The starting design is a 63-residue minibinder, an N-terminal loop followed by two helices, set against a bacterial protein annotated as containing a putative restriction endonuclease domain. The structures and binding effects described here may be plausible, but all are computed and none is measured.

Target sequence: MATRVRAKPRPRTRRTPPTPSRRAPRYRFTPDQFEQMGRLGLFGDQRVELIGGEIVPMPPIGPEHSVGKTCSASAWQRRKQPTWHVRIDDPLRLGESEPVPDVAIVPGKPSDYRQQHPTTALLVIEIADTSLEYDRTEKMSLYAAAGIPEYWIVNLVERCLEVYREPVSPASGTAFDARYRALRYYGLEESVSPLFEPTLSVPVRALFEGEE

Starting binder sequence: MKDYVPINLEIIKKKIYKEMKKLKKEDGDEESKEKLKELEEILDNVLEMIKEQKEEEEEEERR

Predicted structure:
């Protein structure tokens, strides 16, 4: 039985003429073009990410978001192992996108990625306040389409942890049709273990308030 | 169902023109010539993206 790997990527140089049909794709920025624009200084001080070939401004970070991000990063830094490292506000290069997750757990050492941003992660964490719907929809699908095995939303609005697992993509469609099959909510008094290190246990409250 | 707003490409276009004008003043530098070529290629894509956005806005207004 033949193994079907990947038929071929969507052509990036193919262009369609303007049409009366809505939502016909025409031009998108590739990750290479996006990174080149950044090197040329075209974004100035505006923080941006690339989502489905579109350049998206990232809003300023508020105090609660900053605390959640710092606490979440610290929880993982305290538990680090030689086989992975913690990245904070650093891009992942995922297909036609280059999102900037708040926190990501990435295989190997930081110096392994001197030439290119990581193309996968063991765990991606988004800290959600005003961005909750974006994190639950476009961002979730993007990470699922890339095969990221575990995705967390630290939900500052409802004060709970959302843990997404088991990414699936439909046979046809876009990255934005991908989903996770499993979702579990954890309250502040619970602890969670990541898939990549089942013996690690992180108190959920630590992601919101830190650890002593 | 889009929960984000793309960057204002008109602002990006203006920055490209500003940088190209600056590089043309630096006369004959090979590094400057290469950057100018890169900016011209990016500008083409930016102009096409702006054109597409304008067409989408016109279609939505007709609905």
């Amino acid at each position: 039985m033949a193994t079907r790997v990947r038929a071929k990527p969507r052509p990036r140089t193919r262009r369609t003429p303007p049409t009366p049909s809505r939502r016909a794709p025409r031009y998108r920025f590739t990750p290479d073009q996006f990174e080149q624009m950044g090197r040329l200084g075209l974004f100035g001080d505006q923080r941006v990410e690339l989502i489905g070939g579109e350049i998206v401004p990232m809003p300023p970070i508020g105090p609660e978001h900053s605390v959640g991000k710092t606490c979440s990063a610290s929880a993982w830094q305290r538990r680090k192992q030689p086989t992975w490292h913690v990245r904070i506000d650093d891009p992942l290069r995922l297909g036609e996108s280059e999102p900037v997750p708040d926190v990501a757990i990435v295989p190997g050492k930081p110096s392994d990625y001197r030439q290119q941003h990581p193309t996968t992660a063991l765990l991606v964490i988004e800290i959600a306040d005003t961005s909750l719907e974006y994190d639950r929809t476009e961002k979730m699908s993007l990470y699922a389409a890339a095969g990221i095995p575990e995705y967390w939303i630290v939900n500052l609005v409802e004060r709970c942890l959302e843990v997404y697992r088991e990414p699936v993509s439909p046979a046809s469609g876009t990255a934005f049709d991908a989903r996770y099959r499993a979702l579990r909510y954890y309250g502040l008094e619970e602890s969670v273990s990541p898939l990549f290190e089942p013996t690690l246990s992180v108190p959920v409250r630590a992601l919101f308030e830190g650890e002593e | 169902m889009k929960d984000y707003v793309p960057i204002n490409l008109e602002i990006i276009k203006k920055k490209i023109y500003k940088e190209m004008k600056k590089l043309k003043k630096e006369d004959g530098d090979e590094e400057s010539k290469e950057k100018l070529k890169e900016l011209e290629e990016i500008l083409d894509n930016v102009l096409e993206m702006i054109k597409e956005q304008k067409e989408e806005e016109e279609e939505e207004e007709r609905r």

The binder's loop runs along the target strand carrying I55, V56 and P57. Helix 1 rests against target L42 and F43, while helix 2 stretches from target L40, M37 and Q36 across to F29, Y27 and R26. Each variant is compared with the baseline, the best design so far. Edits always refer to binder residues.

We begin with V5→L, I42→Q and E48→I. V5 grazes target V56 and P57, I42 lies against target Q36 and M37, and E48 against target Y27. What these edits produce is essentially unaltered predicted binding, so the baseline stays. In a shifted pose, Q42 hydrogen-bonds to target Q36 and the Q33 backbone while still touching M37, and I48 makes no lasting contact. Gains and losses may cancel.

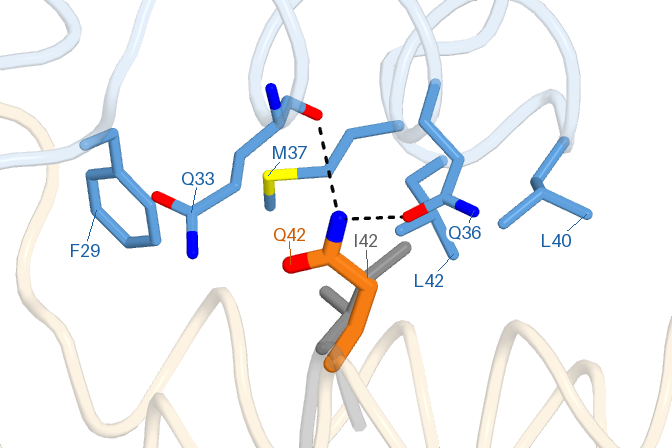
I42→Q near target Q33, Q36 and M37, with the old side chain in gray, the new one in orange and target residues in blue. Throughout, dashed lines are the polar contacts of just the one model drawn; a bond that most other predictions lack is treated as absent in the text.

Next come I12→V, E38→L, E52→R and E55→N. I12 touches target F43, E38 hydrogen-bonds to target Q36, and E52 and E55 meet target R26, the latter through a salt bridge. As a result of these edits, much predicted affinity is lost. No reliable pose emerges, but removing acids beside an arginine and a hydrogen-bond partner for glutamine could both be costly.

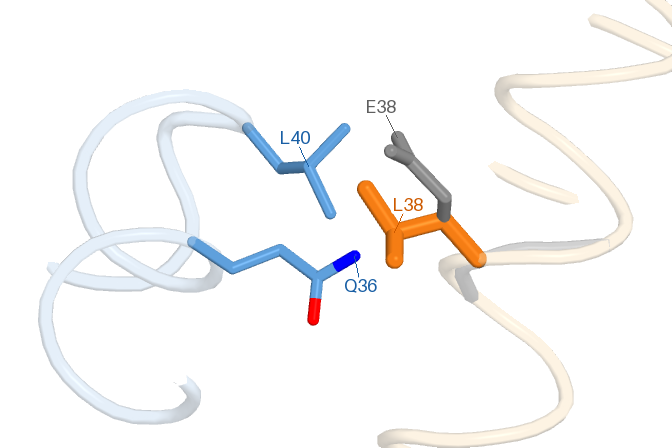
E38→L laid onto the baseline pose, with target Q36 and L40.

Now take K2→R, D3→E, I7→V and I16→A. K2 and D3 have no stable partners, I7 pairs its backbone with target I55 and touches P57, and I16 contacts target L42. Relative to the baseline, this variant is predicted to bind worse. The pose moves, and V7 keeps its contacts, but A16 scarcely reaches target L42. Lost hydrophobic burial is a plausible cause.

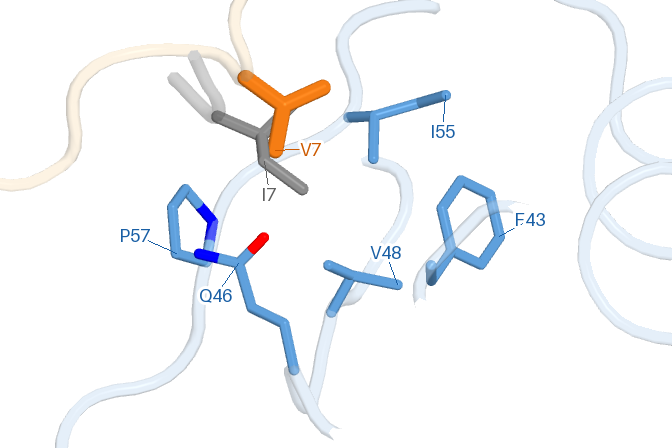
I7→V with target V48, I55 and P57.

Consider K15→R, I16→L and E48→Y. K15 and I16 both lean on target L42, and E48 on target Y27. Applied to the baseline, these edits are predicted to favor binding, and they are carried forward. R15 adds a hydrogen bond to the target L42 backbone, L16 keeps its contact, and Y48 offers target Y27 an aromatic neighbor. The binder loop also resettles, trading its backbone pairing with target I55 for backbone hydrogen bonds to target Q46. Any of these could contribute.

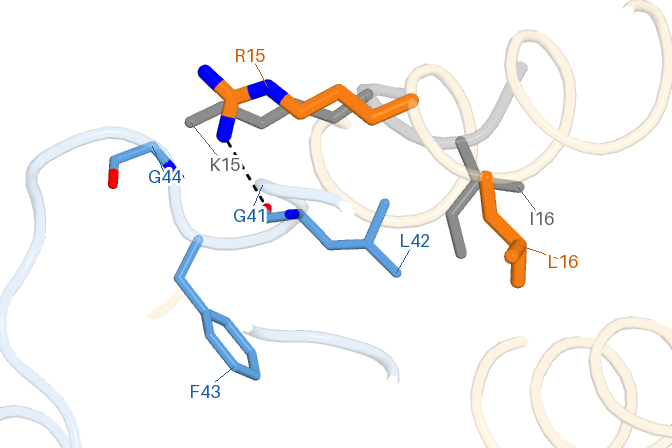
K15→R and I16→L with target G41, L42, F43 and G44.

The next variant combines V5→I, I11→G, E41→A and M49→S. The V5 backbone bonds to target Q46, I11 has no steady partner, E41 brushes target Q33, and M49 rests on target F29. Note that these edits are expected to strengthen the complex, so they join the baseline. The pose shifts, I5 retains its bond, and the backbone of binder N8 also engages target Q46. S49 only skims target Y27 and F29, so the new side chains do not themselves explain the gain.

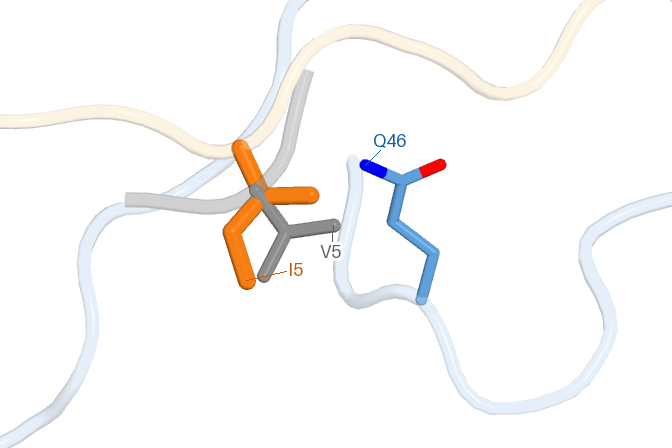
V5→I with target Q46.

N45→L changes a helix 2 residue that touches target Y27 and F29 and hydrogen-bonds to the target R28 backbone. With this edit in place, predicted binding is stronger, and the variant becomes the baseline. In the adjusted pose, L45 nestles against all three residues without the hydrogen bond. This edit stands alone, so it earns the credit. An aromatic patch apparently suits leucine better than a polar amide, even though binder E52 now approaches the like-charged target E54.

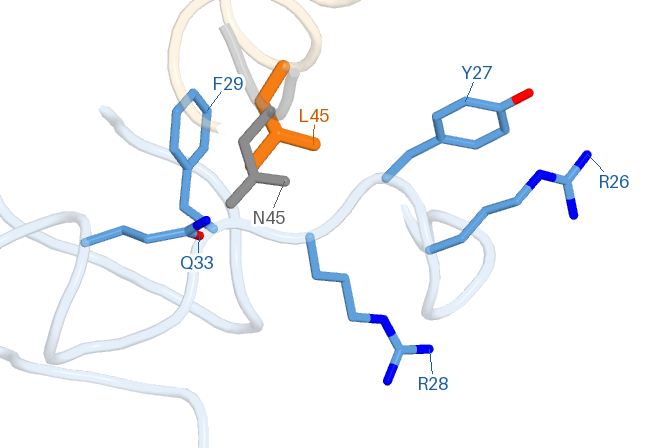
N45→L with target Y27, R28 and F29.

Now come Y4→R, I7→V, L39→A and I42→L. Y4 sits among target P17, P18, P57, M58 and P59, and I7 covers target V48 and I55 through P57. L39 meets target L40, and I42 meets target Q33 and M37. What the edits produce is far weaker predicted binding. R4 makes only glancing contacts, V7 touches less of the target, and A39 loses its partner, though binder L42 stays engaged. Stripping several nonpolar contacts at once is the likely problem.

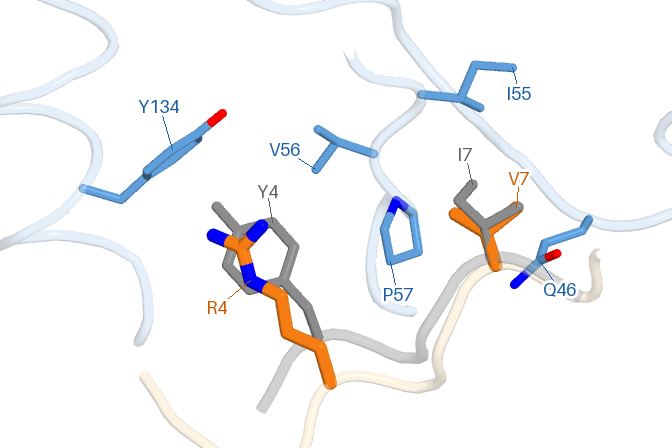
Y4→R and I7→V with target I55, V56, P57 and Y134, the old binder laid onto the new pose.

Take M1→S, D3→K, P6→Y and E57→M. M1 grazes target T130, D3 touches target T13, and P6 and, faintly, E57 meet target R12. As a result of these edits, predicted affinity is neither gained nor lost. Y6 lies along target R12 through R14, and M57 reaches target R12, but binder Y4 leaves target P57 through P59 for R14 and R15. One set of contacts seems to replace another.

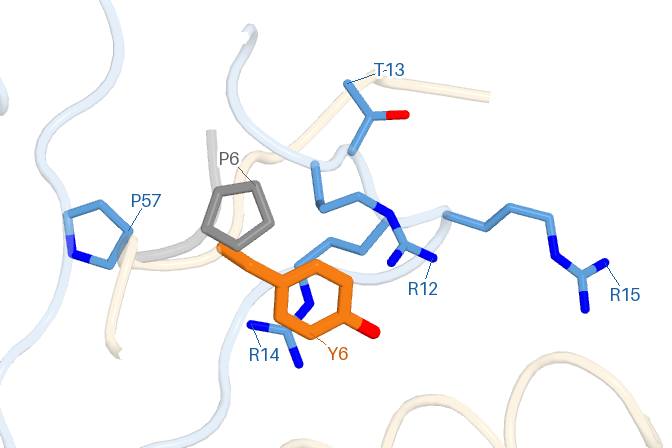
P6→Y with target R12, T13 and R14.

I12→V shortens a helix 1 side chain touching target L42 and F43. Relative to the baseline, it is predicted to bind about the same. V12 keeps both contacts, so the extra carbon looks dispensable here.

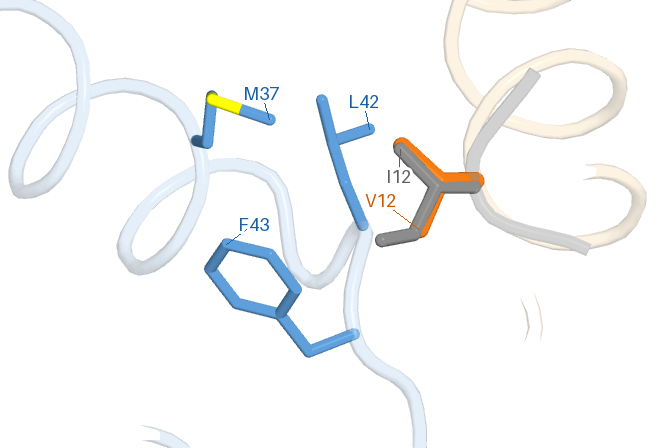
I12→V with target M37, L42 and F43.

Next are L16→H, E38→I and E52→R. L16 contacts target L42, E38 hydrogen-bonds to target Q36, and E52 now forms a salt bridge with target R23. Applied to the baseline, the edits are predicted to disfavor binding strongly. The complex cannot be placed with confidence. R52 would face another arginine, I38 cannot form the side-chain hydrogen bond, and H16 brings polarity to a hydrophobic contact, so each is a suspect.

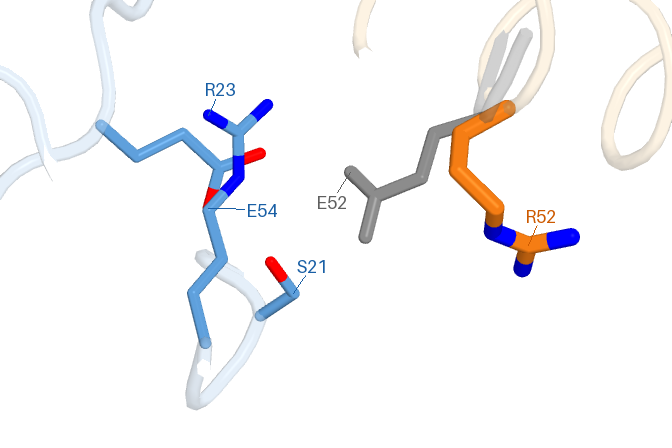
E52→R laid onto the baseline pose, with target S21, R23 and E54.

Consider Y4→G, I5→N, N8→Q and E19→L. Y4 occupies its proline-rich site, I5 and N8 bond to target Q46 through their backbones, and E19 touches target L40. These edits are expected to weaken the complex greatly. The pose shifts, and although N5, Q8 and L19 preserve their contacts, G4 holds nothing. Loss of the ring, which can lie flat against prolines, is the likeliest explanation.

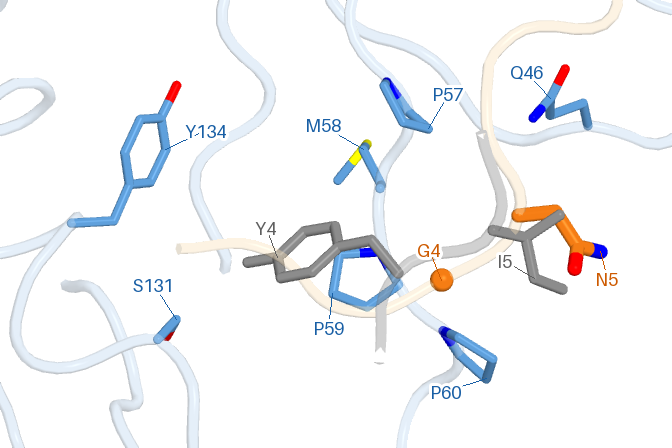
Y4→G and I5→N with target Q46, P57, M58 and P59.

P6→Y now appears alone, replacing a residue that touches target R12 and makes a backbone hydrogen bond to target Q46. With it in place, predicted binding is about the same as for the baseline. Y6 keeps that bond and meets target P17, while binder Y4 loses target P57 and M58. Again this looks like an exchange.

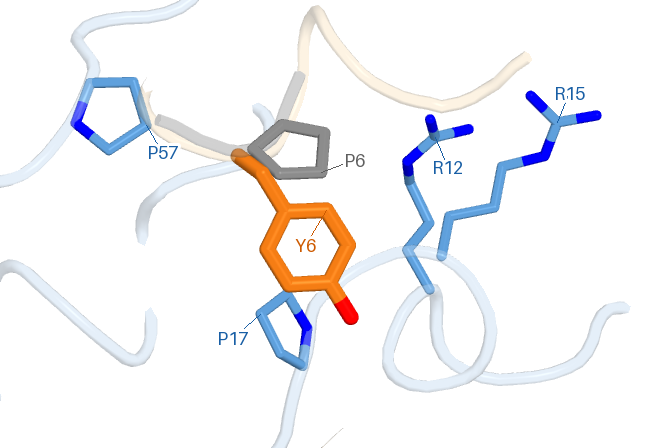
P6→Y with target R12, R15, P17 and P57.

Now take R15→N, I42→L, E52→F and E57→I. R15 bonds to the target L42 backbone, I42 touches target Q33 and M37, E52 pairs with target R23, and E57 brushes target R12. What this combination produces is much weaker predicted binding. N15 keeps its bond, binder L42 additionally reaches target F29, and I57 touches nothing, while F52 lies against target R26 with no salt bridge. The lost charge pair may matter, as may leucine's different shape at position 42.

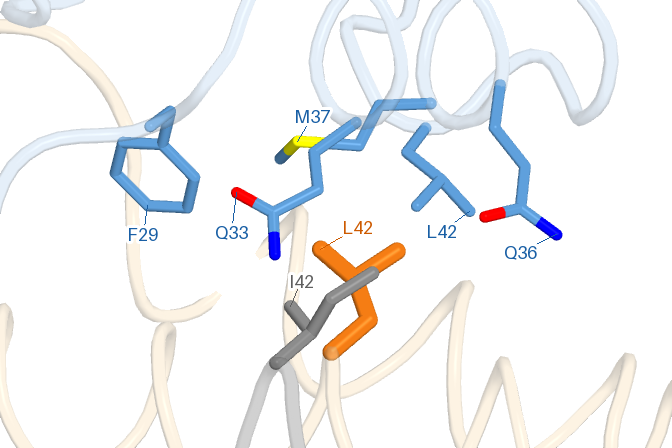
I42→L with target F29, Q33 and M37.

I12→E, E38→P and I42→A alter the contacts with target L42 and F43, Q36, and Q33 and M37, respectively. As a result, predicted affinity drops sharply. No dependable pose is found. A charge in a hydrophobic patch, a proline within a helix and a truncated side chain could each be responsible.

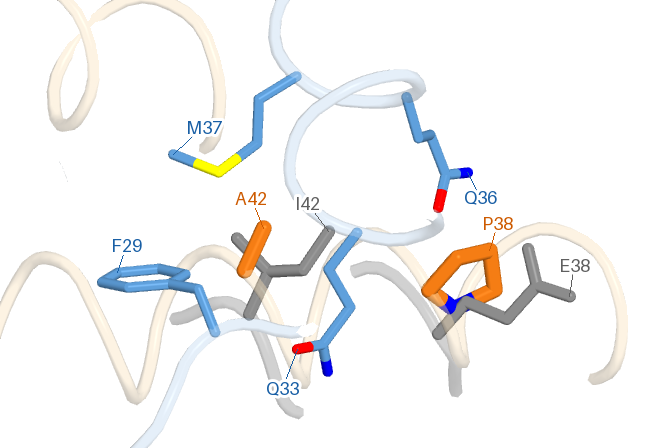
I42→A and E38→P laid onto the baseline pose, with target Q33, Q36 and M37.

E57→Q neutralizes a residue that only just reaches target R12. Relative to the baseline, it is expected to bind about the same. Q57 has no persistent partner, suggesting that the old contact contributes little.

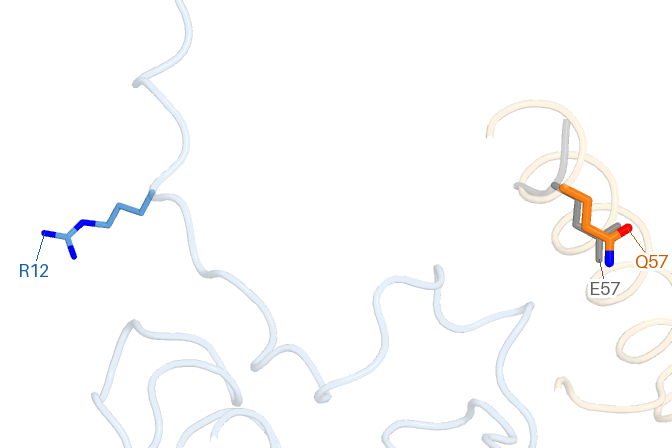
E57→Q with target R12.

Consider D3→K, P6→Y, I7→V and I12→V. D3 touches target T13, P6 target R12 and Q46, I7 the target strands, and I12 target L42 and F43. Applied to the baseline, the set is predicted to be binding-neutral. K3 loses its contact and Y6 keeps only its backbone bond, but both valines retain their partners. Valine at position 7 is therefore tolerable, at least in this setting.

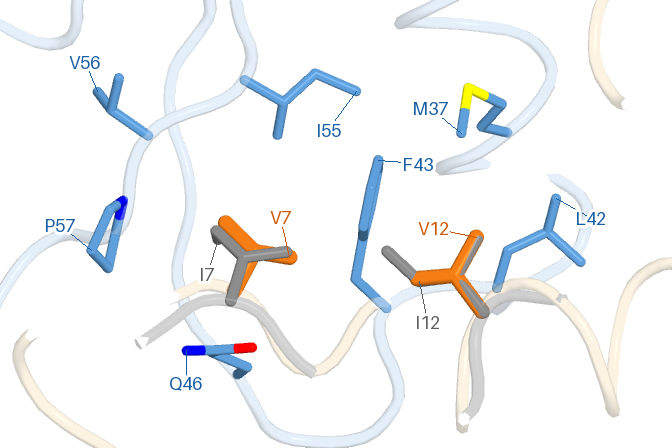
I7→V and I12→V with target L42, F43, I55, V56 and P57.

Next come I7→K, I12→L and E60→D. I7 covers target V48 and I55 through P57, I12 meets target L42 and F43, and E60 has no steady contact. These edits are expected to weaken the complex severely. The pose is uncertain, but lysine's charge against a nonpolar surface is a likely liability, and leucine may fit position 12 poorly.

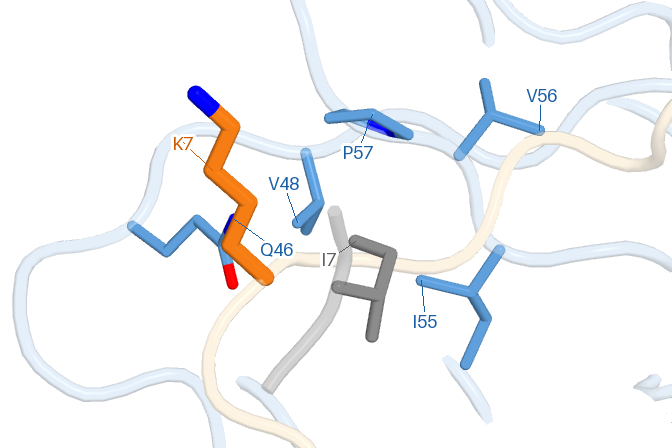
I7→K laid onto the baseline pose, with target V48, I55, V56 and P57.

E56→A changes a helix 2 residue with no lasting target contact. With it in place, predicted binding is about the same. A56 is equally uninvolved, as suits a position outside the interface.

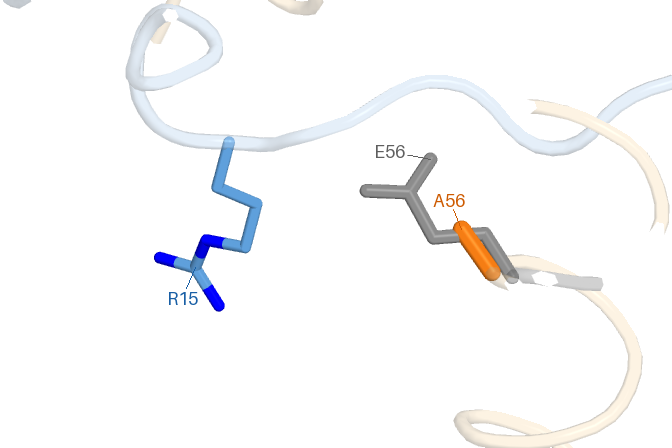
E56→A with target R15.

The best design overall is thus the baseline reached with N45→L, which also carries V5→I, I11→G, K15→R, I16→L, E41→A, E48→Y and M49→S. It is predicted to bind far better than the start, with a confidently modelled interface.

Final binder sequence: MKDYIPINLEGIKKRLYKEMKKLKKEDGDEESKEKLKELEAILDLVLYSIKEQKEEEEEEERR

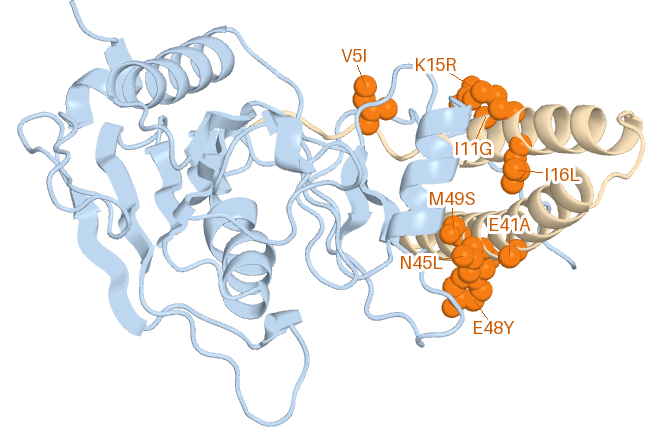
The final complex, with the target in pale blue, the binder in pale orange and side chains that differ from the start as orange spheres.

For this target, the predictions favor nonpolar contacts edged with polar ones. The best-supported choice is leucine at binder position 45, against target Y27 and F29. The binder loop appears to want an aromatic ring at 4 for the target's prolines, isoleucine or valine at 7, and a backbone that can bond to target Q46. Around target L42 and F43, the favored binder residues are isoleucine or valine at 12, arginine at 15 and a sizeable aliphatic group at 16. Helix 2 fares best with L39 against target L40, I42 against target M37, Y48 beside target Y27, and glutamates at 38 and 52 for target Q36 and R23.

The predictions argue against replacing those glutamates, removing the ring at 4, putting charge at 7 or 12, or using leucine or alanine at 42, although each warning rests on variants with several edits. Changes at binder positions 6, 56 and 57 appear to offer little.